Q: What are the two sequences?

A: The target, a DUF4275 family protein from Gammaproteobacteria: MEYEIGPGEVTRIFSEAETKEIDAAWVKAYCKDKQGANIKAFRWHIFSFEKYPAVDGEEANNLYLSKNEPEYIILPNDGECAIETNQLPTECTLMDYLVFPKNMAWTMAFTHEAGWLGPYFAKHKRYEQLNRDNTLELERRMKKQKEIELAKSKGWM

The starting design, a 93-residue minibinder: QRRIVRFEELDPDGRELFRKYSAQMVERGGLNPADQQEMKALLLILVSAEATVSEKVAAQREMFIIAKNASPEADAALYSVLLAWQREARRRR

Predicted structure:
């Protein structure tokens, strides 16, 4: 892996082919109306040219920092392979990159033009359903972990 | 706050990278002398094996602030140099 991130641990490194599939899915989710935006150069142009609604700057950062998801995908802009990580990224050495949960309920776009353009935070058209799915998955994992801890305390495992 | 890195503290790989890219950053960017000096100081942090992720991220961000304030040409030049550096690091692994 040619870039550094933190906090948390990388739980998966995607292949080039898998990275292309993730990128195509992101484009399908957020870039349906891309007229006049050069998204080949930078994916975040979809937001800076106002082709998809997003908040920017400090408001985007505050929304991002409020997120708690089962896992996060980092998708680099510059051809590096995507990764999955288990904690919200707050440090990353990539110049331009996207962060989102696996189902793309929301996306953050970090840019090399901080102070002028971005970062951008956007919600999927189906945010309410997709975000609820993520919340339910977290609840399912916590319930399963409590069951495992109870079984251990009783000596069943 | 900001780590201060001197060229003499770099390992051999860091010295090679610094020599290769410092001239490109300065010459292509059209930066004034004060900005050139500051850009070189930040590059020393980026190529340091001992700088933390947070220190490198902060240095990279500050480099783009300097370049953007100088000109669109300086901004594009910095992006190209850093991308070339990232690709060089990948080839070495």
């Amino acid at each position: 892996m040619e870039y550094e991130i933190g906090p948390g641990e990388v739980t998966r490194i995607f292949s080039e082919a898998e990275t292309k599939e993730i990128d195509a899915a992101w484009v399908k989710a957020y870039c349906k109306d891309k007229q006049g935006a050069n998204i080949k150069a930078f994916r975040w142009h979809i937001f800076s040219f106002e082709k998809y609604p997003a908040v920017d700057g400090e408001e985007a950062n505050n929304l991002y920092l409020s997120k708690n998801e089962p896992e996060y995908i980092i998708l680099p802009n510059d051809g590096e392979c995507a990764i999955e990580t288990n904690q919200l990224p707050t440090e990353c050495t990539l110049m331009d990159y996207l962060v989102f949960p696996k189902n793309m309920a929301w996306t953050m776009a970090f840019t090399h033009e901080a102070g002028w353009l971005g970062p951008y935070f956007a919600k999927h058209k189906r945010y309410e359903q997709l975000n609820r799915d993520n919340t339910l998955e977290l609840e399912r994992r916590m319930k399963k972990q409590k069951e495992i801890e109870l079984a251990k305390s009783k000596g069943w495992m | 706050q900001r780590r201060i890195v001197r060229f003499e503290e770099l390992d051999p790989d860091g010295r090679e990278l610094f020599r290769k890219y410092s001239a490109q950053m300065v010459e292509r960017g059209g930066l004034n002398p004060a900005d050139q000096q500051e850009m070189k100081a930040l590059l020393l942090i980026l190529v340091s094996a001992e700088a933390t992720v947070s220190e490198k991220v902060a240095a990279q961000r500050e480099m783009f602030i300097i370049a953007k304030n100088a000109s669109p040409e300086a901004d594009a030049a910095l992006y190209s140099v850093l991308l070339a550096w990232q690709r060089e690091a990948r080839r070495r692994r």

Q: Where do they meet?

A: The binder's helices 3 and 4 face target loops that combine exposed hydrophobic residues (Phe42, Met95, Trp116) with acidic ones (Glu2, Glu4, Asp78, Glu80, Glu91, Glu113). All structures and outcomes here are computed, not measured, so real binding may differ.

Q: Binder Val57 rests against target Cys92 and Thr93, and Arg87 grazes target Asp78. What about valine 57 to isoleucine with arginine 87 to lysine?

A: That design ranks worse. Ile57 also reaches target Glu91, but Lys87 finds no steady partner, and binder Gln60 and Tyr79 lose hydrogen bonds to the target. Extra bulk at 57 may disturb the fit.

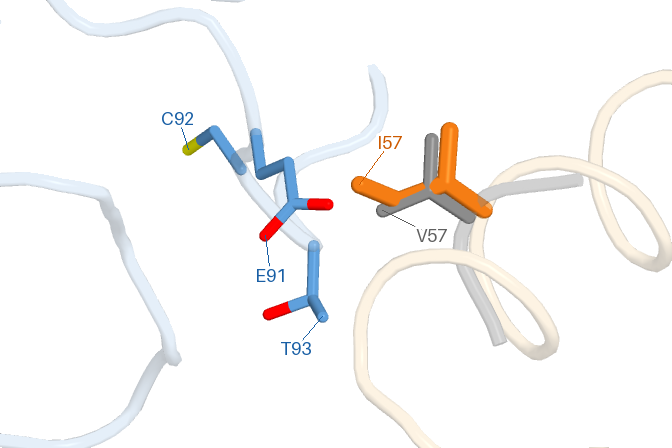
Valine 57 to isoleucine by target Glu91, Cys92 and Thr93, with the old side chain gray, the new orange and the target blue. Each close-up shows one of several predicted models, with close polar atoms joined by dashes; the text follows the consensus of the predictions, so the two can differ.

Q: Next come leucine 82 to glycine and arginine 93 to leucine. The old residues contact target Met95 and hydrogen-bond to its Met1 backbone, respectively.

A: Predicted binding is far weaker, and the binder cannot be placed reliably. Glycine removes a hydrophobic contact and may loosen helix 4, though either mutation could be responsible.

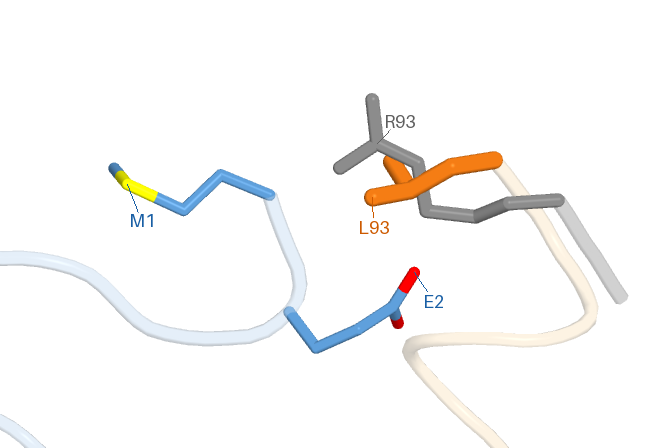
Arginine 93 to leucine near target Met1 and Glu2.

Q: And alanine 89 to histidine, where helix 4 brushes target Glu2?

A: It is predicted to be tolerated, ranking about the same, and is not kept. Histidine also only brushes Glu2, suggesting a peripheral position.

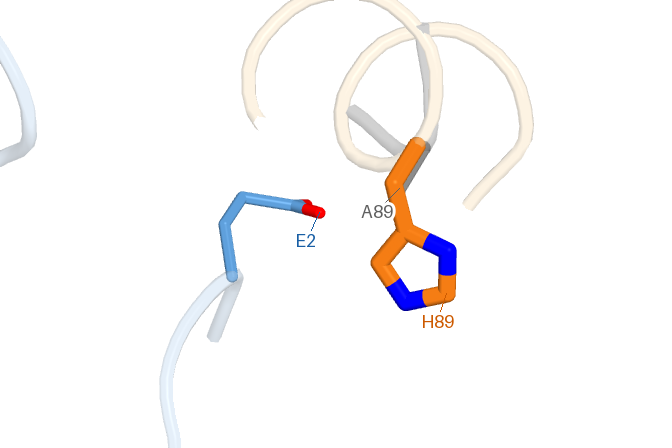
Alanine 89 to histidine near target Glu2.

Q: Binder Val53 touches target Glu4 and Glu91. How does valine 53 to alanine fare with leucine 82 to arginine, beside target Met95?

A: The pair is predicted to be very damaging, leaving no trustworthy arrangement. Alanine may be too small, and arginine's charge probably suits Met95 poorly.

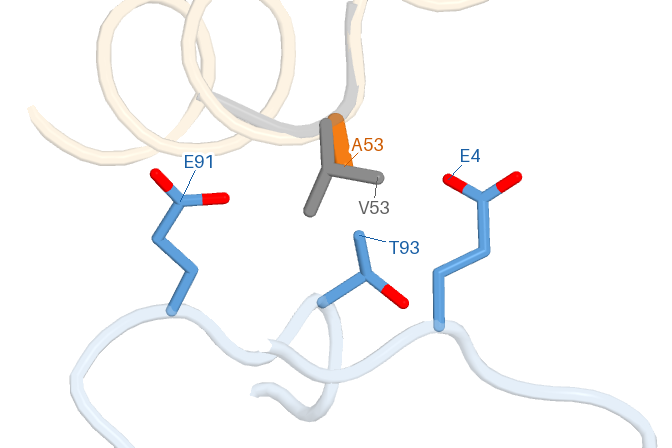
Valine 53 to alanine, overlaid on the earlier pose, with target Glu4, Glu91 and Thr93.

Q: What about valine 53 to isoleucine, at that same spot, plus tryptophan 85 to tyrosine, which has no steady target contact?

A: This design ranks better and becomes the current lead. Ile53 keeps both contacts and adds target Ile5, while Tyr85 stays off the interface. The added hydrophobic contact may help, but its effect is not isolated.

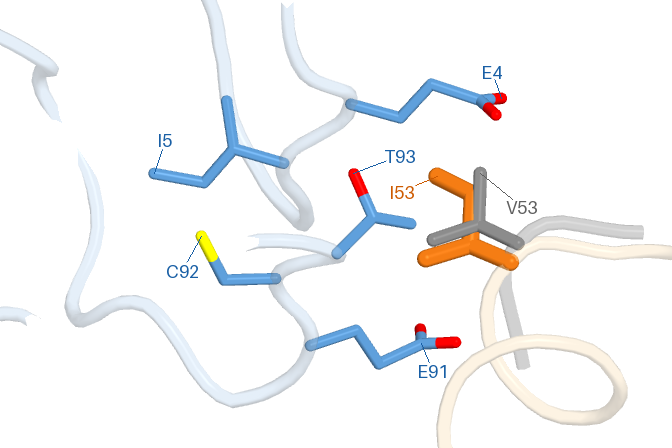
Valine 53 to isoleucine among target Glu4, Ile5 and Glu91.

Q: Binder Lys56 forms a salt bridge with target Glu4, and Ile65 leans on target Trp116. What follows from lysine 56 to proline and isoleucine 65 to valine?

A: Predicted binding is weaker. Val65 still meets Trp116, but Pro56 loses the bridge and only skims target Thr93. Proline may also distort helix 3.

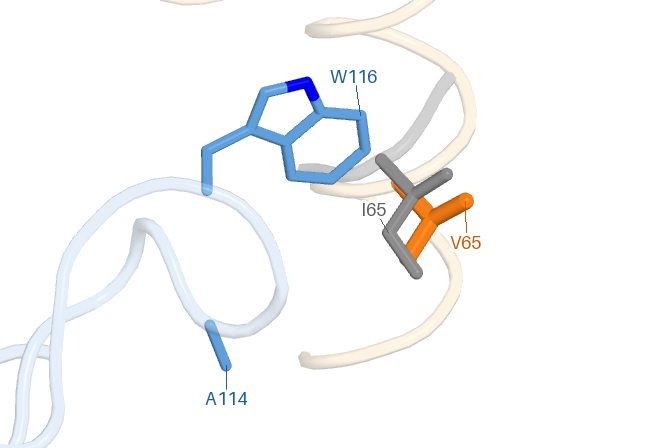
Isoleucine 65 to valine beside target Ala114 and Trp116.

Q: And isoleucine 53 to methionine with valine 57 to leucine? The old pair covers target Glu4, Ile5 and Glu91 through Thr93.

A: The result is inferior by the score. Met53 trades target Ile5 for Thr93, and Leu57 trades Thr93 for Glu91. Binder Arg90 gains a hydrogen bond, but Ser54 loses its backbone bond to Glu91 and Lys56 its salt bridge. The longer side chains may shift helix 3.

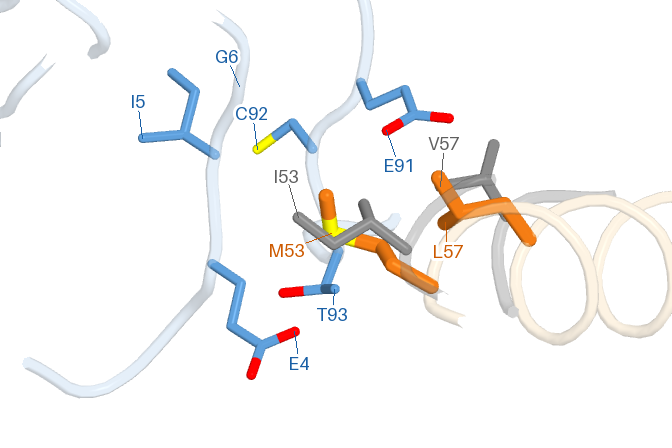
Isoleucine 53 to methionine and valine 57 to leucine near target Glu4, Ile5, Glu91 and Thr93.

Q: Binder Tyr79 contacts target Phe42, Met95 and His112 and hydrogen-bonds to Asp78, while Arg93 grazes target Met1 and Glu2. What of tyrosine 79 to asparagine with arginine 93 to isoleucine?

A: It ranks far worse, with no dependable placement. Small, polar asparagine probably cannot replace a ring spanning three target side chains, though the other mutation may contribute.

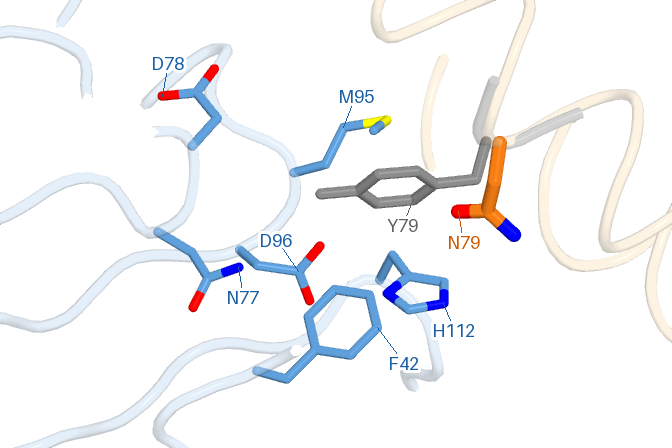
Tyrosine 79 to asparagine facing target Phe42, Asp78, Met95 and His112.

Q: What does aspartate 75 to histidine do? Binder Asp75 sits close to target Glu113.

A: It is predicted to be advantageous and joins the current lead. His75 lies against Glu113, probably relieving repulsion between two negative charges. As a lone mutation, it earns the credit.

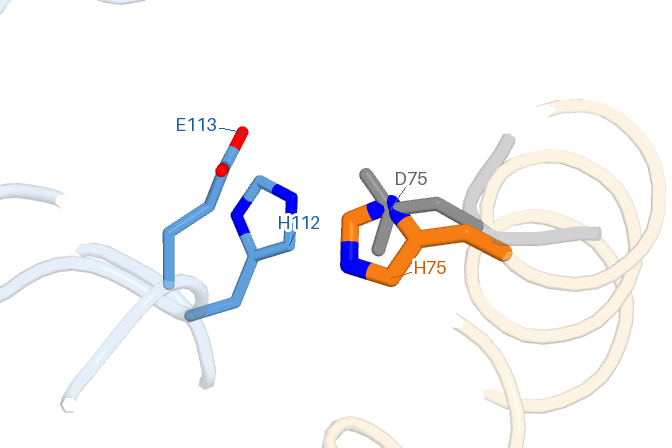
Aspartate 75 to histidine beside target His112 and Glu113.

Q: Binder Asn69 just reaches target Trp116, and Arg87 skims target Asp78 and Glu80. How about asparagine 69 to leucine with arginine 87 to lysine?

A: The design is predicted to bind more tightly, and both mutations carry forward. Leu69 settles against Trp116, and Lys87 hydrogen-bonds to the Asp78 backbone. Covering the aromatic ring is a plausible gain, especially as Lys87 earlier appeared in a design that ranked worse.

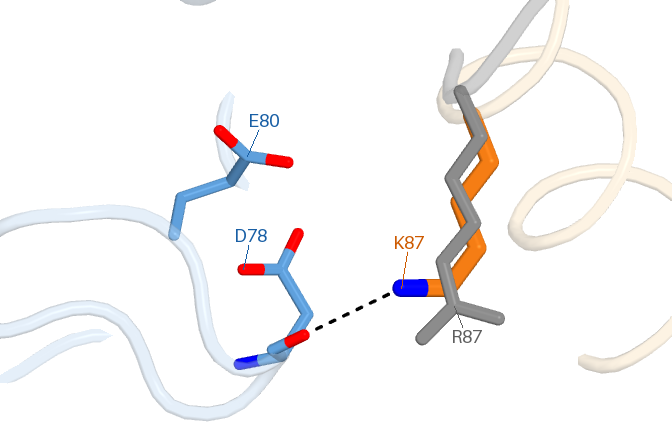
Arginine 87 to lysine near target Asp78 and Glu80.

Q: Next are methionine 25 to isoleucine and glutamine 86 to tyrosine. Binder Met25 has no lasting target contact, while Gln86 touches target Met95 and hydrogen-bonds to the Thr93 backbone.

A: This is superior by the score and becomes the current lead. Ile25 remains away from the target. Tyr86 gives up the hydrogen bond but keeps Met95, and binder Gln60 now bonds to the Thr93 backbone and touches Met95. Fuller enclosure of that methionine may explain the gain.

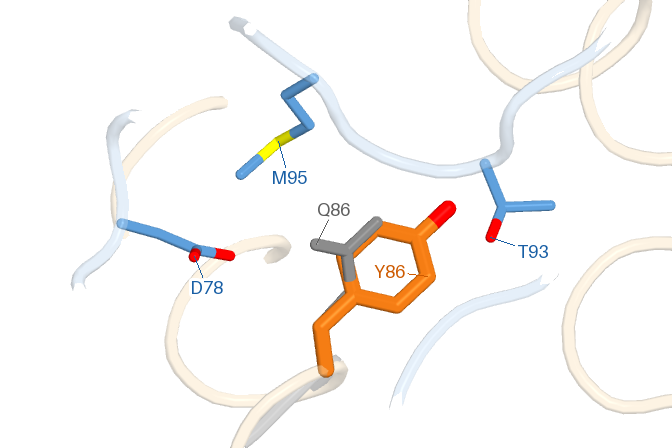
Glutamine 86 to tyrosine near target Asp78, Thr93 and Met95.

Q: What about leucine 43 to phenylalanine, off the interface, with isoleucine 53 to valine, by target Glu4, Ile5 and Glu91?

A: Predicted binding is about unchanged, so the current lead stays. Phe43 makes no steady target contact, Val53 loses Ile5, and binder Gln60 loses its Thr93 and Met95 contacts. The contacts do not explain why these losses are tolerated.

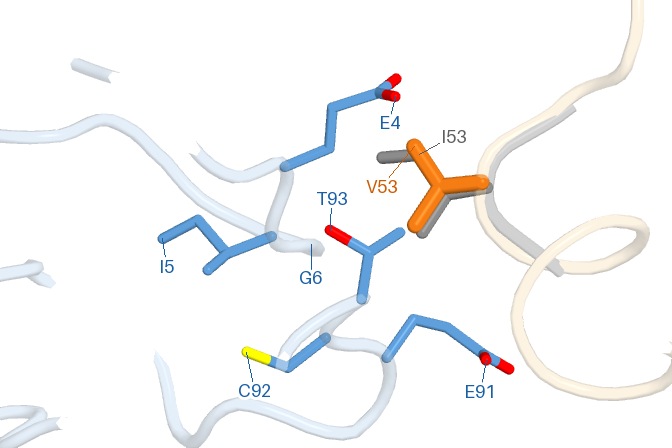
Isoleucine 53 to valine near target Glu4, Ile5 and Glu91.

Q: And valine 57 to leucine with lysine 87 to arginine? Val57 meets target Cys92 and Thr93, and Lys87 now only grazes target Asp78.

A: It ranks far worse. Leu57 again swaps Thr93 for Glu91. Binder Arg87 bonds to the Asp78 backbone and Arg93 bridges to target Glu4, but Ser54 and Gln60 lose their hydrogen bonds, and Gln60 leaves Met95. Crowding at 57 would fit all three designs that enlarge it.

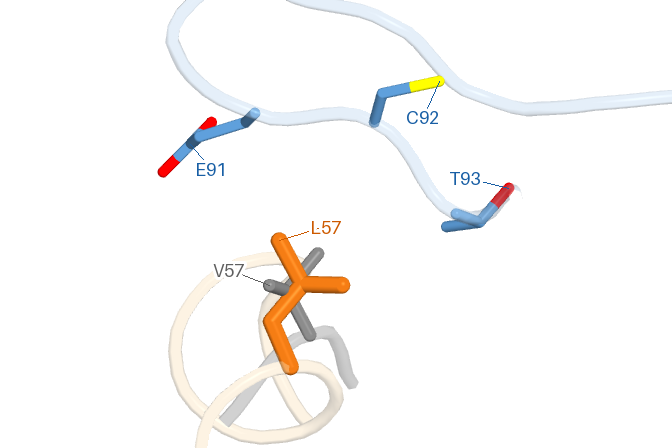
Valine 57 to leucine against target Glu91, Cys92 and Thr93.

Q: Binder His75 touches target Glu113. Arg90 bridges to target Asp78 and Glu80 and bonds to the Glu2 backbone. What happens with histidine 75 to lysine and arginine 90 to glutamine?

A: Predicted binding is much weaker. Lys75 gains a salt bridge with Glu113, and binder Tyr79 bonds to target Asp78 and Asp96. However, Gln90 merely touches Glu2, and binder Ser54 loses its bond. Losing arginine's charge among these acids probably outweighs the gains.

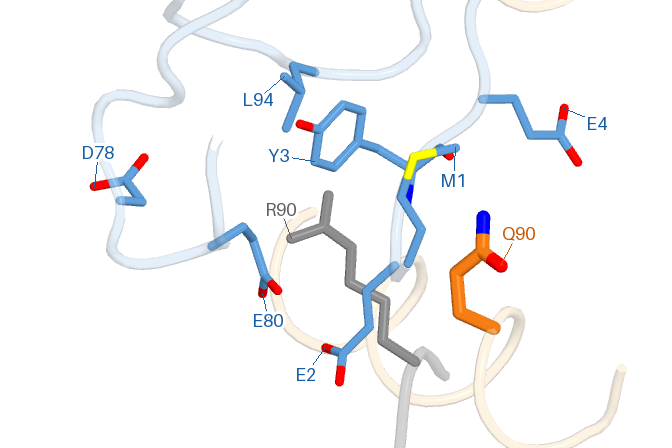
Arginine 90 to glutamine among target Glu2, Asp78 and Glu80.

Q: How about phenylalanine 64 to lysine with histidine 75 to phenylalanine? Phe64 lies against target Met95 and His112, and His75 against Glu113.

A: The design is far inferior by the score, and its position on the target is uncertain. Putting a charge against Met95 is probably costly, and phenylalanine offers Glu113 no polar partner.

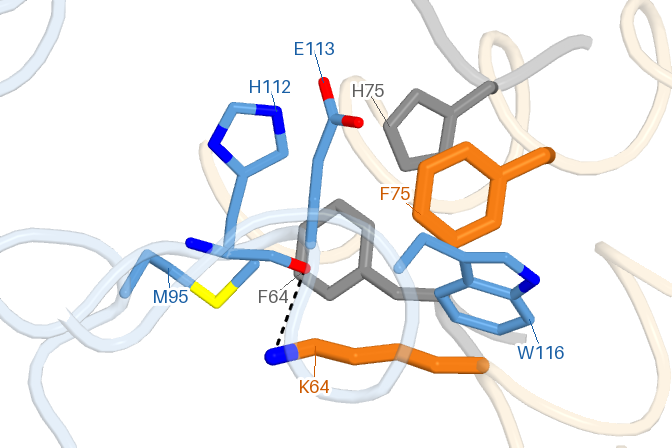
Phenylalanine 64 to lysine and histidine 75 to phenylalanine near target Met95, His112 and Glu113.

Q: Binder Leu69 contacts target Trp116, and Leu83 target Met95. What of leucine 69 to isoleucine with leucine 83 to glutamine?

A: It is predicted to bind more weakly. Ile69 retains Trp116, but Gln83 hardly reaches Met95, so lost hydrophobic cover is the likelier cause.

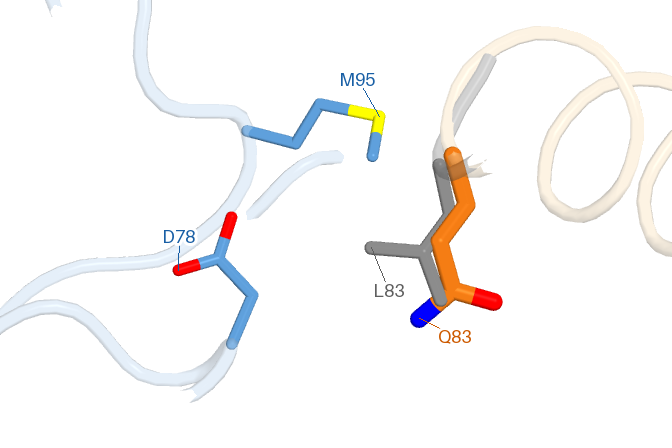
Leucine 83 to glutamine near target Asp78 and Met95.

Q: And phenylalanine 64 to methionine, by target Met95 and His112, with lysine 87 to arginine, at the edge of target Asp78?

A: That is predicted to be strongly damaging. Met64 keeps His112 but loses Met95, while Arg87 still only brushes Asp78. A flexible chain may be a poor substitute for the broad ring, although the arginine could share the blame.

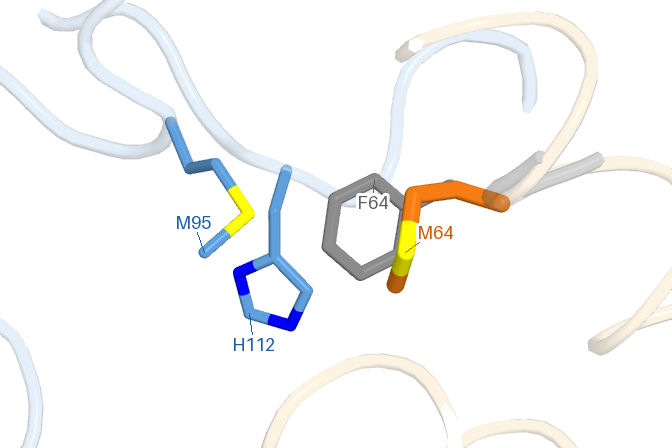
Phenylalanine 64 to methionine beside target Met95 and His112.

Q: Which design is best overall?

A: The one carrying Ile25, Ile53, Leu69, His75, Tyr85, Tyr86 and Lys87. It ranks far better than the start, with a confidently predicted interface.

Its sequence: QRRIVRFEELDPDGRELFRKYSAQIVERGGLNPADQQEMKALLLILVSAEATISEKVAAQREMFIIAKLASPEAHAALYSVLLAYYKEARRRR

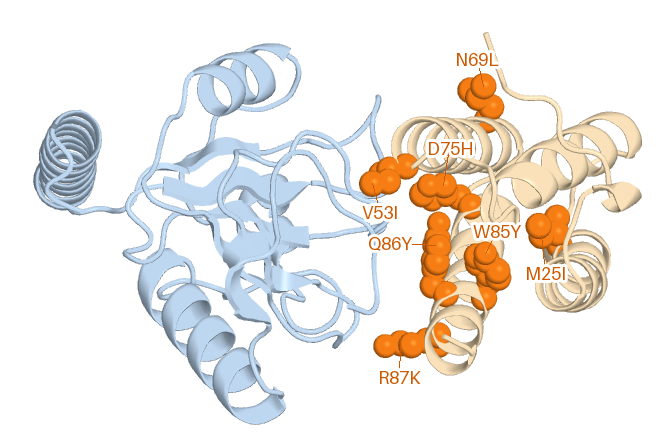
The final complex, with the target pale blue, the binder pale orange and side chains that differ from the start as orange spheres.

Q: What does this target want from a binder?

A: Most mutations come in pairs, so individual preferences are inferred. The predictions favor enclosing target Met95 with aromatic rings at binder positions 64, 79 and 86 and leucines at 82 and 83, and covering target Trp116 with Ile65 and Leu69. Along the target's Glu91 to Thr93 stretch, they favor isoleucine or valine at 53, compact valine at 57, and backbone hydrogen bonds involving Ser54 and Gln60.

The target's acids pair with positive binder residues: Lys56 with Glu4, Lys68 with Glu113, and Arg90 with Asp78 and Glu80. Beside Glu113, histidine is favored over aspartate at 75. The predictions argue against small or charged replacements around Met95, extra bulk at 57, proline within helix 3, and removing the charge at 90.